The target was an acyl carrier protein from Streptomyces, a small protein of the kind that holds growing acyl chains during biosynthesis. Its site was a largely hydrophobic surface formed by helices and a neighbouring loop, with glutamates along the edge.

Target sequence: MSGENYRRFEEIVTANCPMAEAGKPLSPDVDLVELGMDSLQIVSTMLQLEEAFEVTLPEEHMTLETFTTPGHLWAFVELALGERSGGQLRT

Starting design, an 87-residue minibinder: PSLRERLEAEAARLRLKLKNLERRAKAFRKNLGKGMREEVARVGSEREKEAIRRDYQRHLDGLMDAIEYLKEQSKAALAEVLAALAN

Predicted starting complex, target first:
């Protein structure tokens, strides 16, 4: 069902983590900061995910917690994808 | 679509990107401010409160710097598109 979406998500996140091992799945609980995701990578990851999935990530979830692990970040991508299926996202 | 139409669409995309980056900066300020105040409220010592405030300010400053960098890149790209449209 969404295996292709998760793989694409994983590629984008790994590209923004200089210390991630190429070709290795990201644990949903790994600390992205420890993998080198700094503030520029956070904003770039957000923009790259929004472009790749044609969504706008919800503004109320733009918090430090969202970008701590792949699991937190994927949960908000999934939320945005569900809202895209219903049509328009709110501002 | 013609070259002009493609350039006009790119200019519109860049203008929207700039507006959205500004909105996201506001969202990060609001949400990090709220998170900081909630954490400060959960600790009692002034040393712990100061550590939390410093940590949030450091993260917020980094995010604002990142957003400004991306805005400057988009402004430069927009200037190139507008120059091409002038020809």

Two binder helices covered the site. On the first, Lys17 and Leu21 lay against the target's Leu47, while Arg24 and Phe28 met the target's Met46 and Met62. On the second, residues from Leu63 to Leu70 covered the target's Ser39, Leu40, Ile42 and Val43. All structures and binding effects described here were computed, not measured. Each mutant was built on the running best, initially the starting design.

The first mutant combined Lys17Pro with Phe28Met, and its predicted engagement with the target faded sharply. Pro17 lost the lysine's contact with target Leu47, and Met28 still met target Met46 and Met62 but no longer reached Phe67. Proline tends to disrupt helices, and methionine lacks the flat ring that suits an aromatic neighbour, so either mutation could have been responsible. Neither was kept.

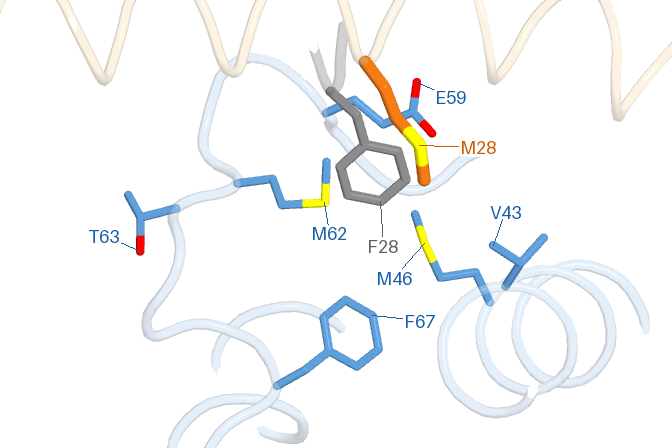
Phe28Met, with the old side chain in gray, the new one in orange and target residues, including Met46, Met62 and Phe67, in blue. Dashes in these pictures mark polar contacts in a single prediction; the text follows the consensus of the predictions, so the two can differ.

With Arg23Tyr installed, the design was predicted to be an equivalent binder. The arginine's salt bridge to target Glu59 gave way to a hydrogen bond and packing against the same residue, apparently an even trade. The starting design remained the running best.

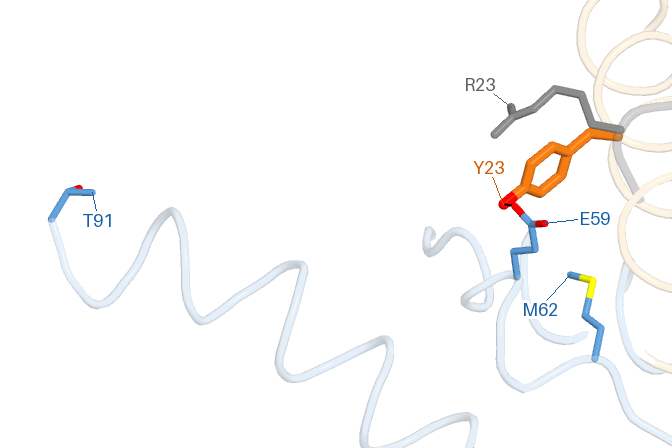
Arg23Tyr beside the target's Glu59 and Met62.

Leu70Phe rendered the modelled binder stickier toward the target. Leucine had touched target Leu40 and Val43, and phenylalanine kept both while extending to Ser44 and Leu47. The larger ring probably buried more of this mostly nonpolar helix face. This mutant became the running best.

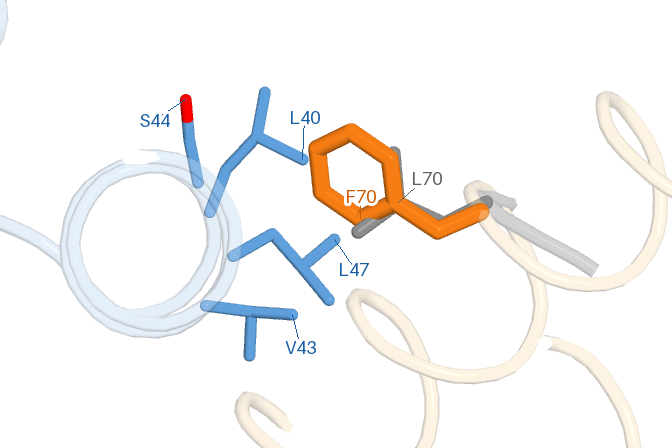
Leu70Phe with the target's Leu40, Val43, Ser44 and Leu47.

His59Asn was expected to leave binding as it was. Asparagine rested against target Leu64 just as histidine had, and the binder's Phe28 picked up a contact with target Thr63. The histidine ring seemed to offer nothing special here, and the mutation was not carried forward.

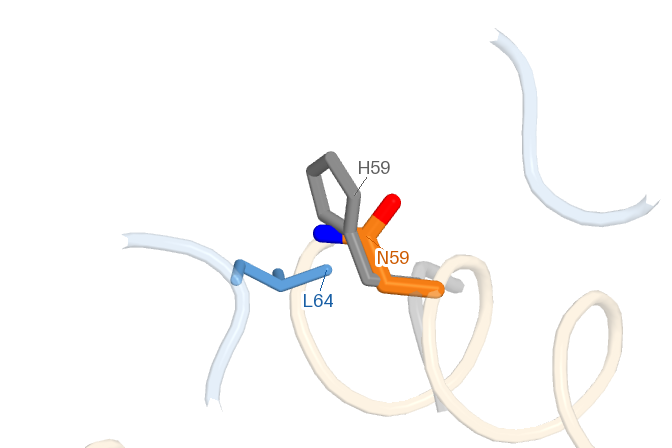
His59Asn next to the target's Leu64.

For the mutant pairing Leu21Gln with Ala27Arg, computed engagement fell steeply. Gln21 still touched target Leu47, but set a polar amide against a hydrophobic side chain. Arg27 gained a salt bridge to target Glu60 while giving up alanine's contact with Met62. Elsewhere, the binder's Arg24, Phe28 and His59 lost the target's Met62, Phe67 and Leu64, respectively. The long arginine may have pushed the surfaces apart, although its effect could not be separated from the glutamine's. Both were discarded.

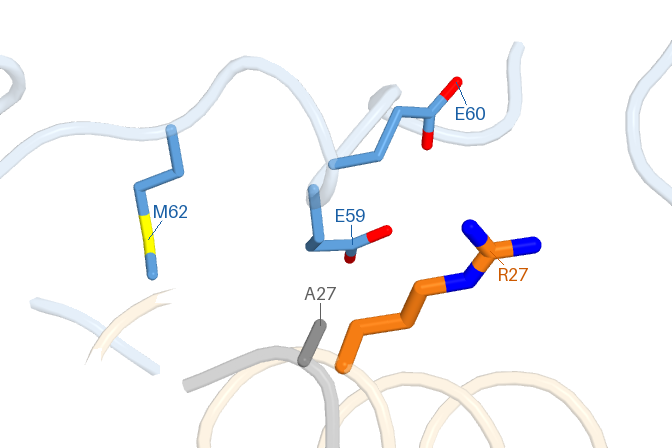
Ala27Arg with the target's Glu59, Glu60 and Met62.

With Lys17Arg in place, the prediction was for a binder of about equal strength. In the running best, Lys17 had no persistent partner on the target, whereas arginine formed a salt bridge with target Glu51. Surface ion pairs often add little because water already solvates both charges well, which may have applied here. The running best was unchanged.

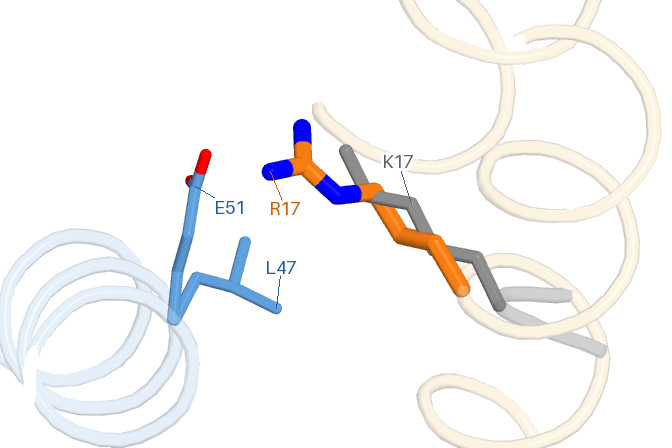
Lys17Arg near the target's Leu47 and Glu51.

Lys17Arg together with Arg24Tyr made the binder stickier in the prediction. Arg24 had lain against target Met46 and Met62 and paired with Glu50. Tyrosine kept the methionine contacts, added packing against target Leu47 and Glu50, and hydrogen-bonded to Glu50 and the backbone of Met46. Arg17 touched target Leu47 and paired with Glu51. Around them, the binder's Arg13 formed a salt bridge with target Glu51, while its Asn20 and Arg23 engaged target Glu50.

Because Lys17Arg alone had been neutral, the gain most likely came from the tyrosine, possibly with help from Arg17. A ring tipped with a hydroxyl suits a place where a hydrophobic surface meets an acidic rim. Both mutations joined Leu70Phe in the running best.

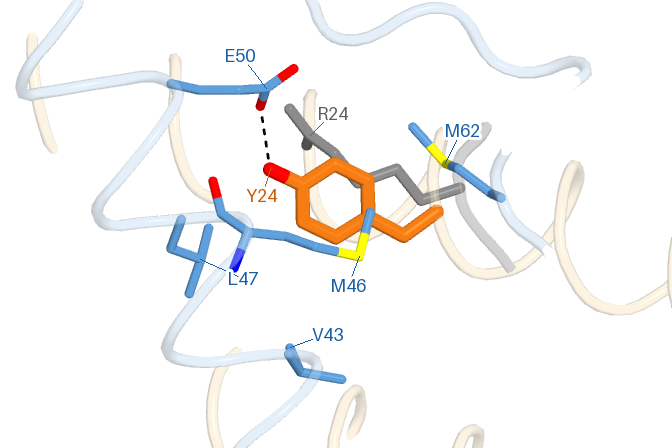
Arg24Tyr among the target's Val43, Met46, Leu47, Glu50 and Met62.

Tyr24Arg with Ala66Val was expected to weaken binding greatly. The restored arginine paired with target Glu50 again but lacked tyrosine's contact with Leu47 and its bond to the Met46 backbone. The binder's Asn20 and Arg23 also let go of target Glu50, and Arg23 lost a hydrogen bond to the backbone of target Leu57. Val66 touched the same target residues as alanine: Ser39, Leu40 and Val43. Removing the tyrosine plausibly explained part of the drop, but the branched valine, less comfortable in a helix, may have added to it. The pair was dropped.

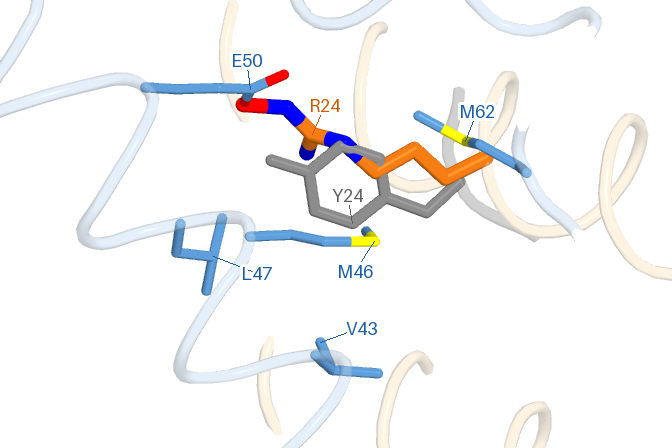
Tyr24Arg with the target's Met46, Leu47, Glu50 and Met62.

The predicted engagement of the Tyr56Leu and Phe70Arg mutant faded. Binder position 56 only grazed target Leu64, before and after. Arg70 kept target Val43 and hydrogen-bonded to Ser44 but lost Leu40 and Leu47, and the binder's Phe28 and Ala66 parted from target Phe67 and Val43, respectively. Thinner hydrophobic coverage was a reasonable explanation, though Tyr56Leu could have acted through the binder's own fold. Neither mutation was retained.

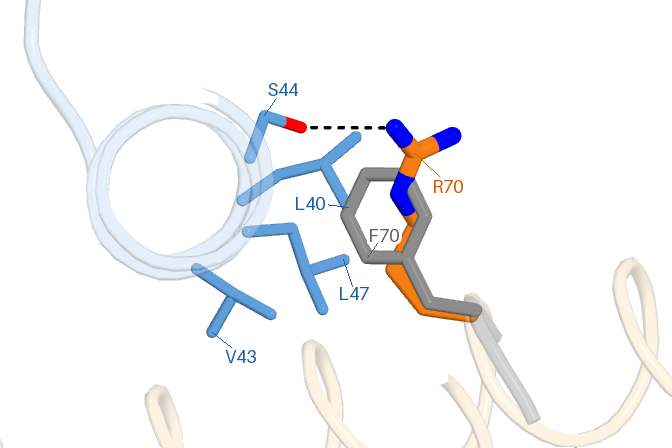
Phe70Arg facing the target's Leu40, Val43, Ser44 and Leu47.

With Phe70Lys installed, the design was computed to bind about as well as the running best, which stayed in place. Lysine touched target Leu40, Val43, Ser44 and Leu47, as the ring had, and added a hydrogen bond to Ser44. Its long hydrocarbon stem apparently stood in for the ring, a reminder that a charged residue can still supply nonpolar surface.

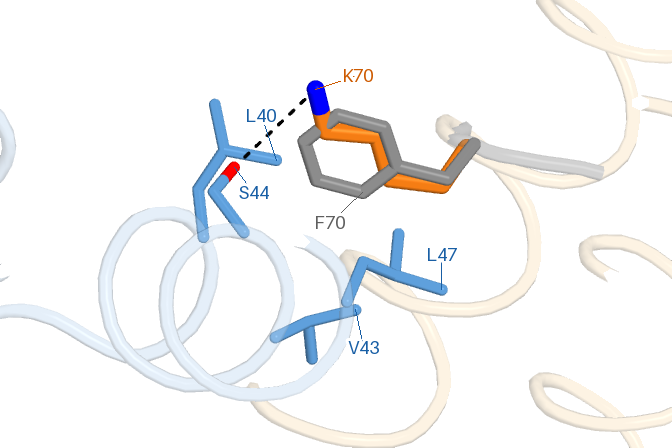
Phe70Lys facing the target's Leu40, Val43, Ser44 and Leu47.

Ala66Gly left the modelled binder no more or less sticky. Alanine had nestled against target Ser39, Leu40 and Val43, whereas glycine only brushed the latter two. The methyl group thus seemed to contribute little despite its contacts. The running best kept its alanine.

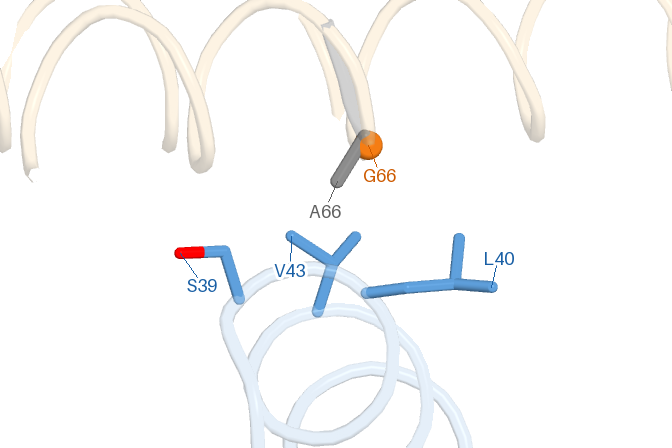
Ala66Gly beside the target's Ser39, Leu40 and Val43.

Arg13His was expected to make no real difference to binding. Histidine replaced the salt bridge to target Glu51 with a hydrogen bond and packing, suggesting that a full positive charge was unnecessary at this edge of the site. It was not adopted.

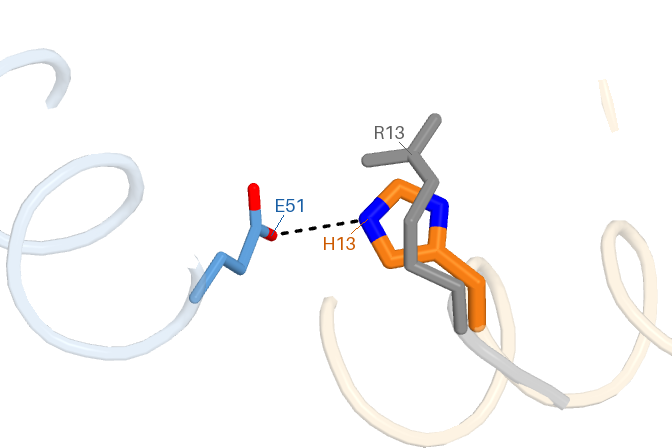
Arg13His next to the target's Glu51.

For the mutant carrying Arg17Asn and Arg23Asn, predicted engagement remained steady. Asn17 still touched target Leu47 but lost the salt bridge to Glu51. Asn23 made no lasting contact, where arginine had reached target Glu50, Leu57 and Glu59. Meanwhile the binder's Tyr24 gained a contact with target Val43. That so much could be removed suggested that these rim interactions carried little of the load. The running best stayed as it was.

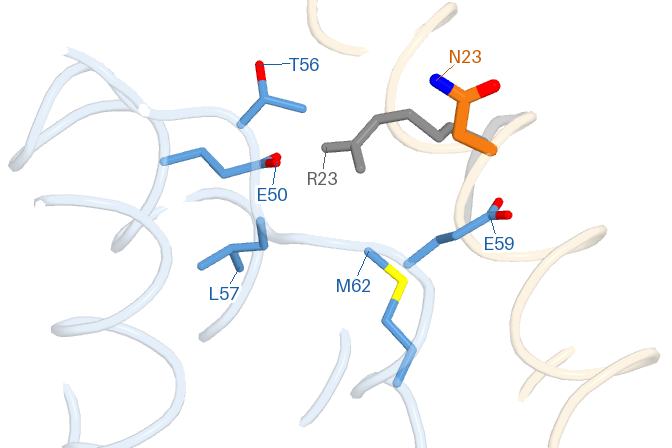
Arg23Asn with target residues including Glu50, Leu57 and Glu59.

With Arg13Lys and Ala27Phe installed, the design was predicted to be a far inferior binder. Lys13 lost hold of target Glu51. Phe27 touched target Glu59 and Met62, as alanine had, but the binder's Arg23, Tyr24 and Phe28 lost the target's Leu57 backbone, Met62 and Phe67, respectively. This echoed the mutant containing Ala27Arg and hinted that bulk at position 27 prised its neighbours away, although that position was never mutated alone. Both mutations were rejected.

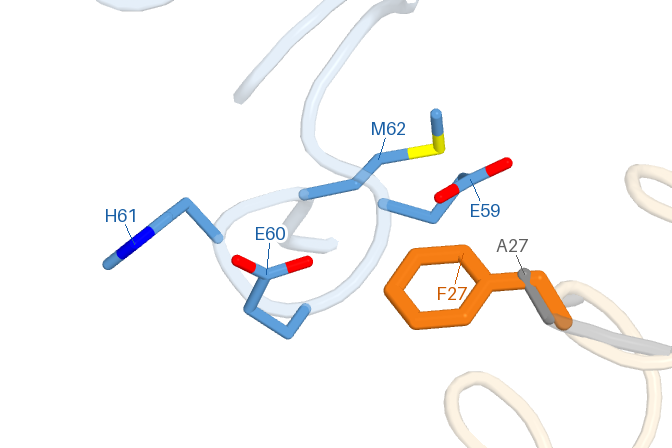
Ala27Phe against the target's Glu59, Glu60, His61 and Met62.

Tyr69Leu with Phe70Leu rendered the binder about as sticky as before in the computation. Leu69 kept tyrosine's contact with target Leu40, while Leu70 held Leu40 and Val43 but fell short of Ser44 and Leu47. Target Val43 gained a contact with the binder's Tyr24 and lost one with its Ala66. Smaller hydrophobic residues seemed adequate here, but they did not displace the running best.

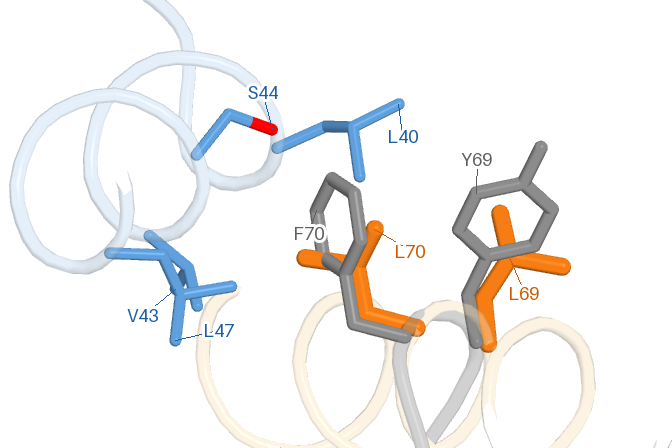
Phe70Leu and Tyr69Leu with the target's Leu40, Val43, Ser44 and Leu47.

Phe70Leu on its own was expected to leave binding unchanged. Leucine again gave up target Ser44 and Leu47, with the same exchange of partners at Val43. This reversed a mutation that had earlier helped. Perhaps the binder's Tyr24 and Arg17, which by now touched target Leu47, had made the ring less important, since a mutation's value can depend on its background. Phe70 was retained.

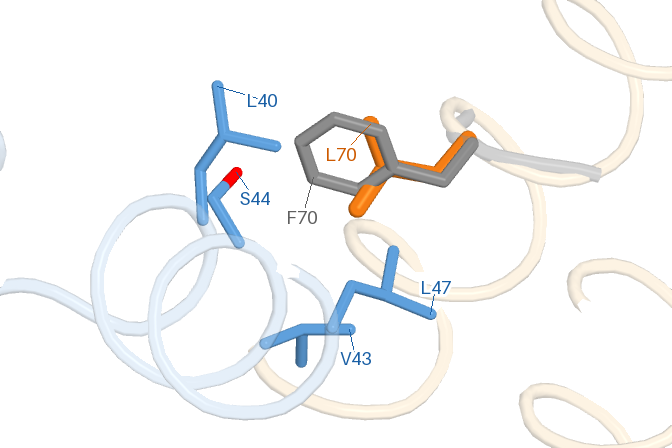
Phe70Leu with the target's Leu40, Val43, Ser44 and Leu47.

The Arg13Tyr mutant's computed engagement held level. Tyrosine lay against target Glu51 and hydrogen-bonded to it in place of the salt bridge, while the binder's Arg17 and Asn20 lost their links to target Glu51 and Glu50, respectively. The polar rim again appeared tolerant of rearrangement, and the mutation was set aside.

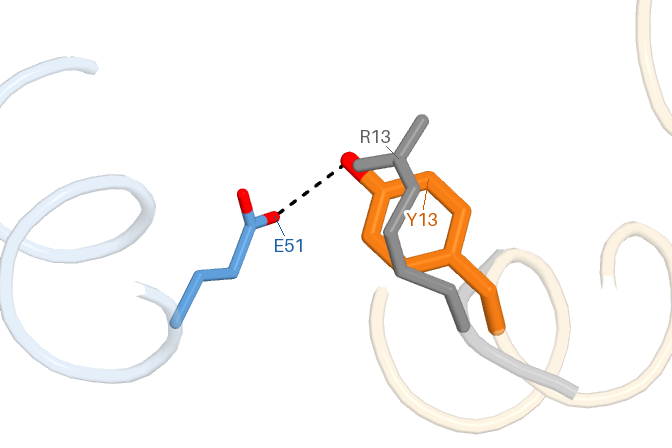
Arg13Tyr next to the target's Glu51.

With Ala66Trp and Phe70Met in place, the prediction was for an inferior binder. Despite its size, Trp66 touched only target Leu40, losing Ser39 and Val43. Met70 kept target Val43 and Leu47 but lost Leu40 and Ser44, and the binder's Tyr69 also came away from target Leu40. Tryptophan may have been too large for the gap, though methionine's share of the loss was unknown. Neither was kept.

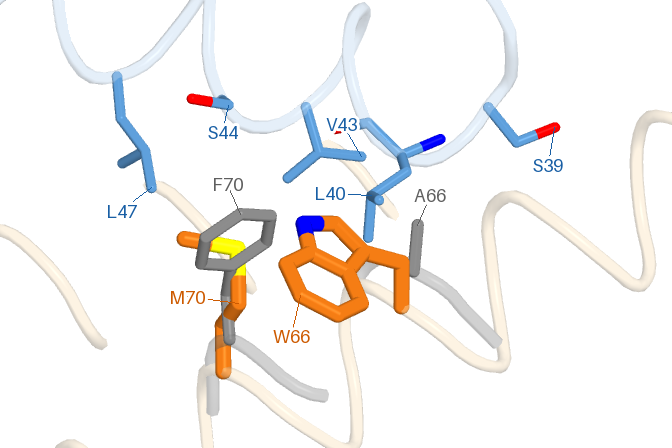
Phe70Met and Ala66Trp with the target's Ser39, Leu40, Val43, Ser44 and Leu47.

The best design overall carried Lys17Arg, Arg24Tyr and Leu70Phe, and it was predicted to bind far better than the starting design, with a confidently modelled interface.

Final sequence: PSLRERLEAEAARLRLRLKNLERYAKAFRKNLGKGMREEVARVGSEREKEAIRRDYQRHLDGLMDAIEYFKEQSKAALAEVLAALAN

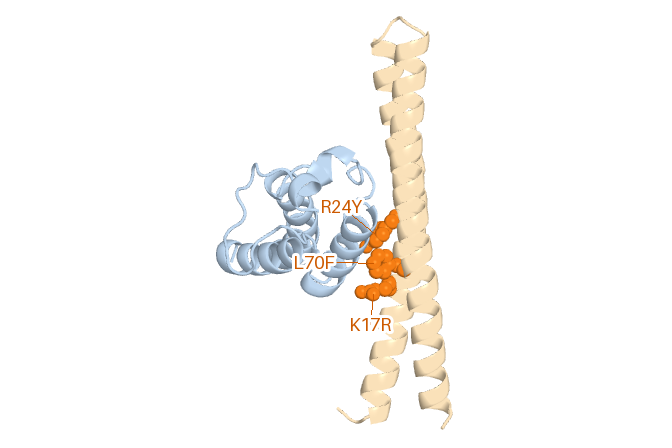
The final complex, with the target in pale blue, the binder in pale orange and the side chains that differ from the start as orange spheres.

Taken together, the predictions favored a binder that covered this target's hydrophobic surface closely. The clearest preference was for tyrosine at binder position 24, spanning target Met46, Leu47 and Met62 while hydrogen-bonding to Glu50. The best design also kept a hydrophobic Leu21, a small Ala27 and an aromatic Phe28, whose contact with target Phe67 vanished in several weaker mutants, although these positions were only tested in pairs. Binder position 70 favored a side chain able to cover both target Leu40 and Val43: phenylalanine helped at first, and leucine or lysine served equally once Tyr24 and Arg17 were present.

Binder positions 13, 17 and 23, facing the target's glutamates, accepted varied polar side chains, and extra salt bridges alone brought no predicted gain. The things to avoid, as inferred from double mutants, were proline within the first helix, a polar residue at 21, loss of the ring at 28, and side chains larger than alanine at 27 or 66.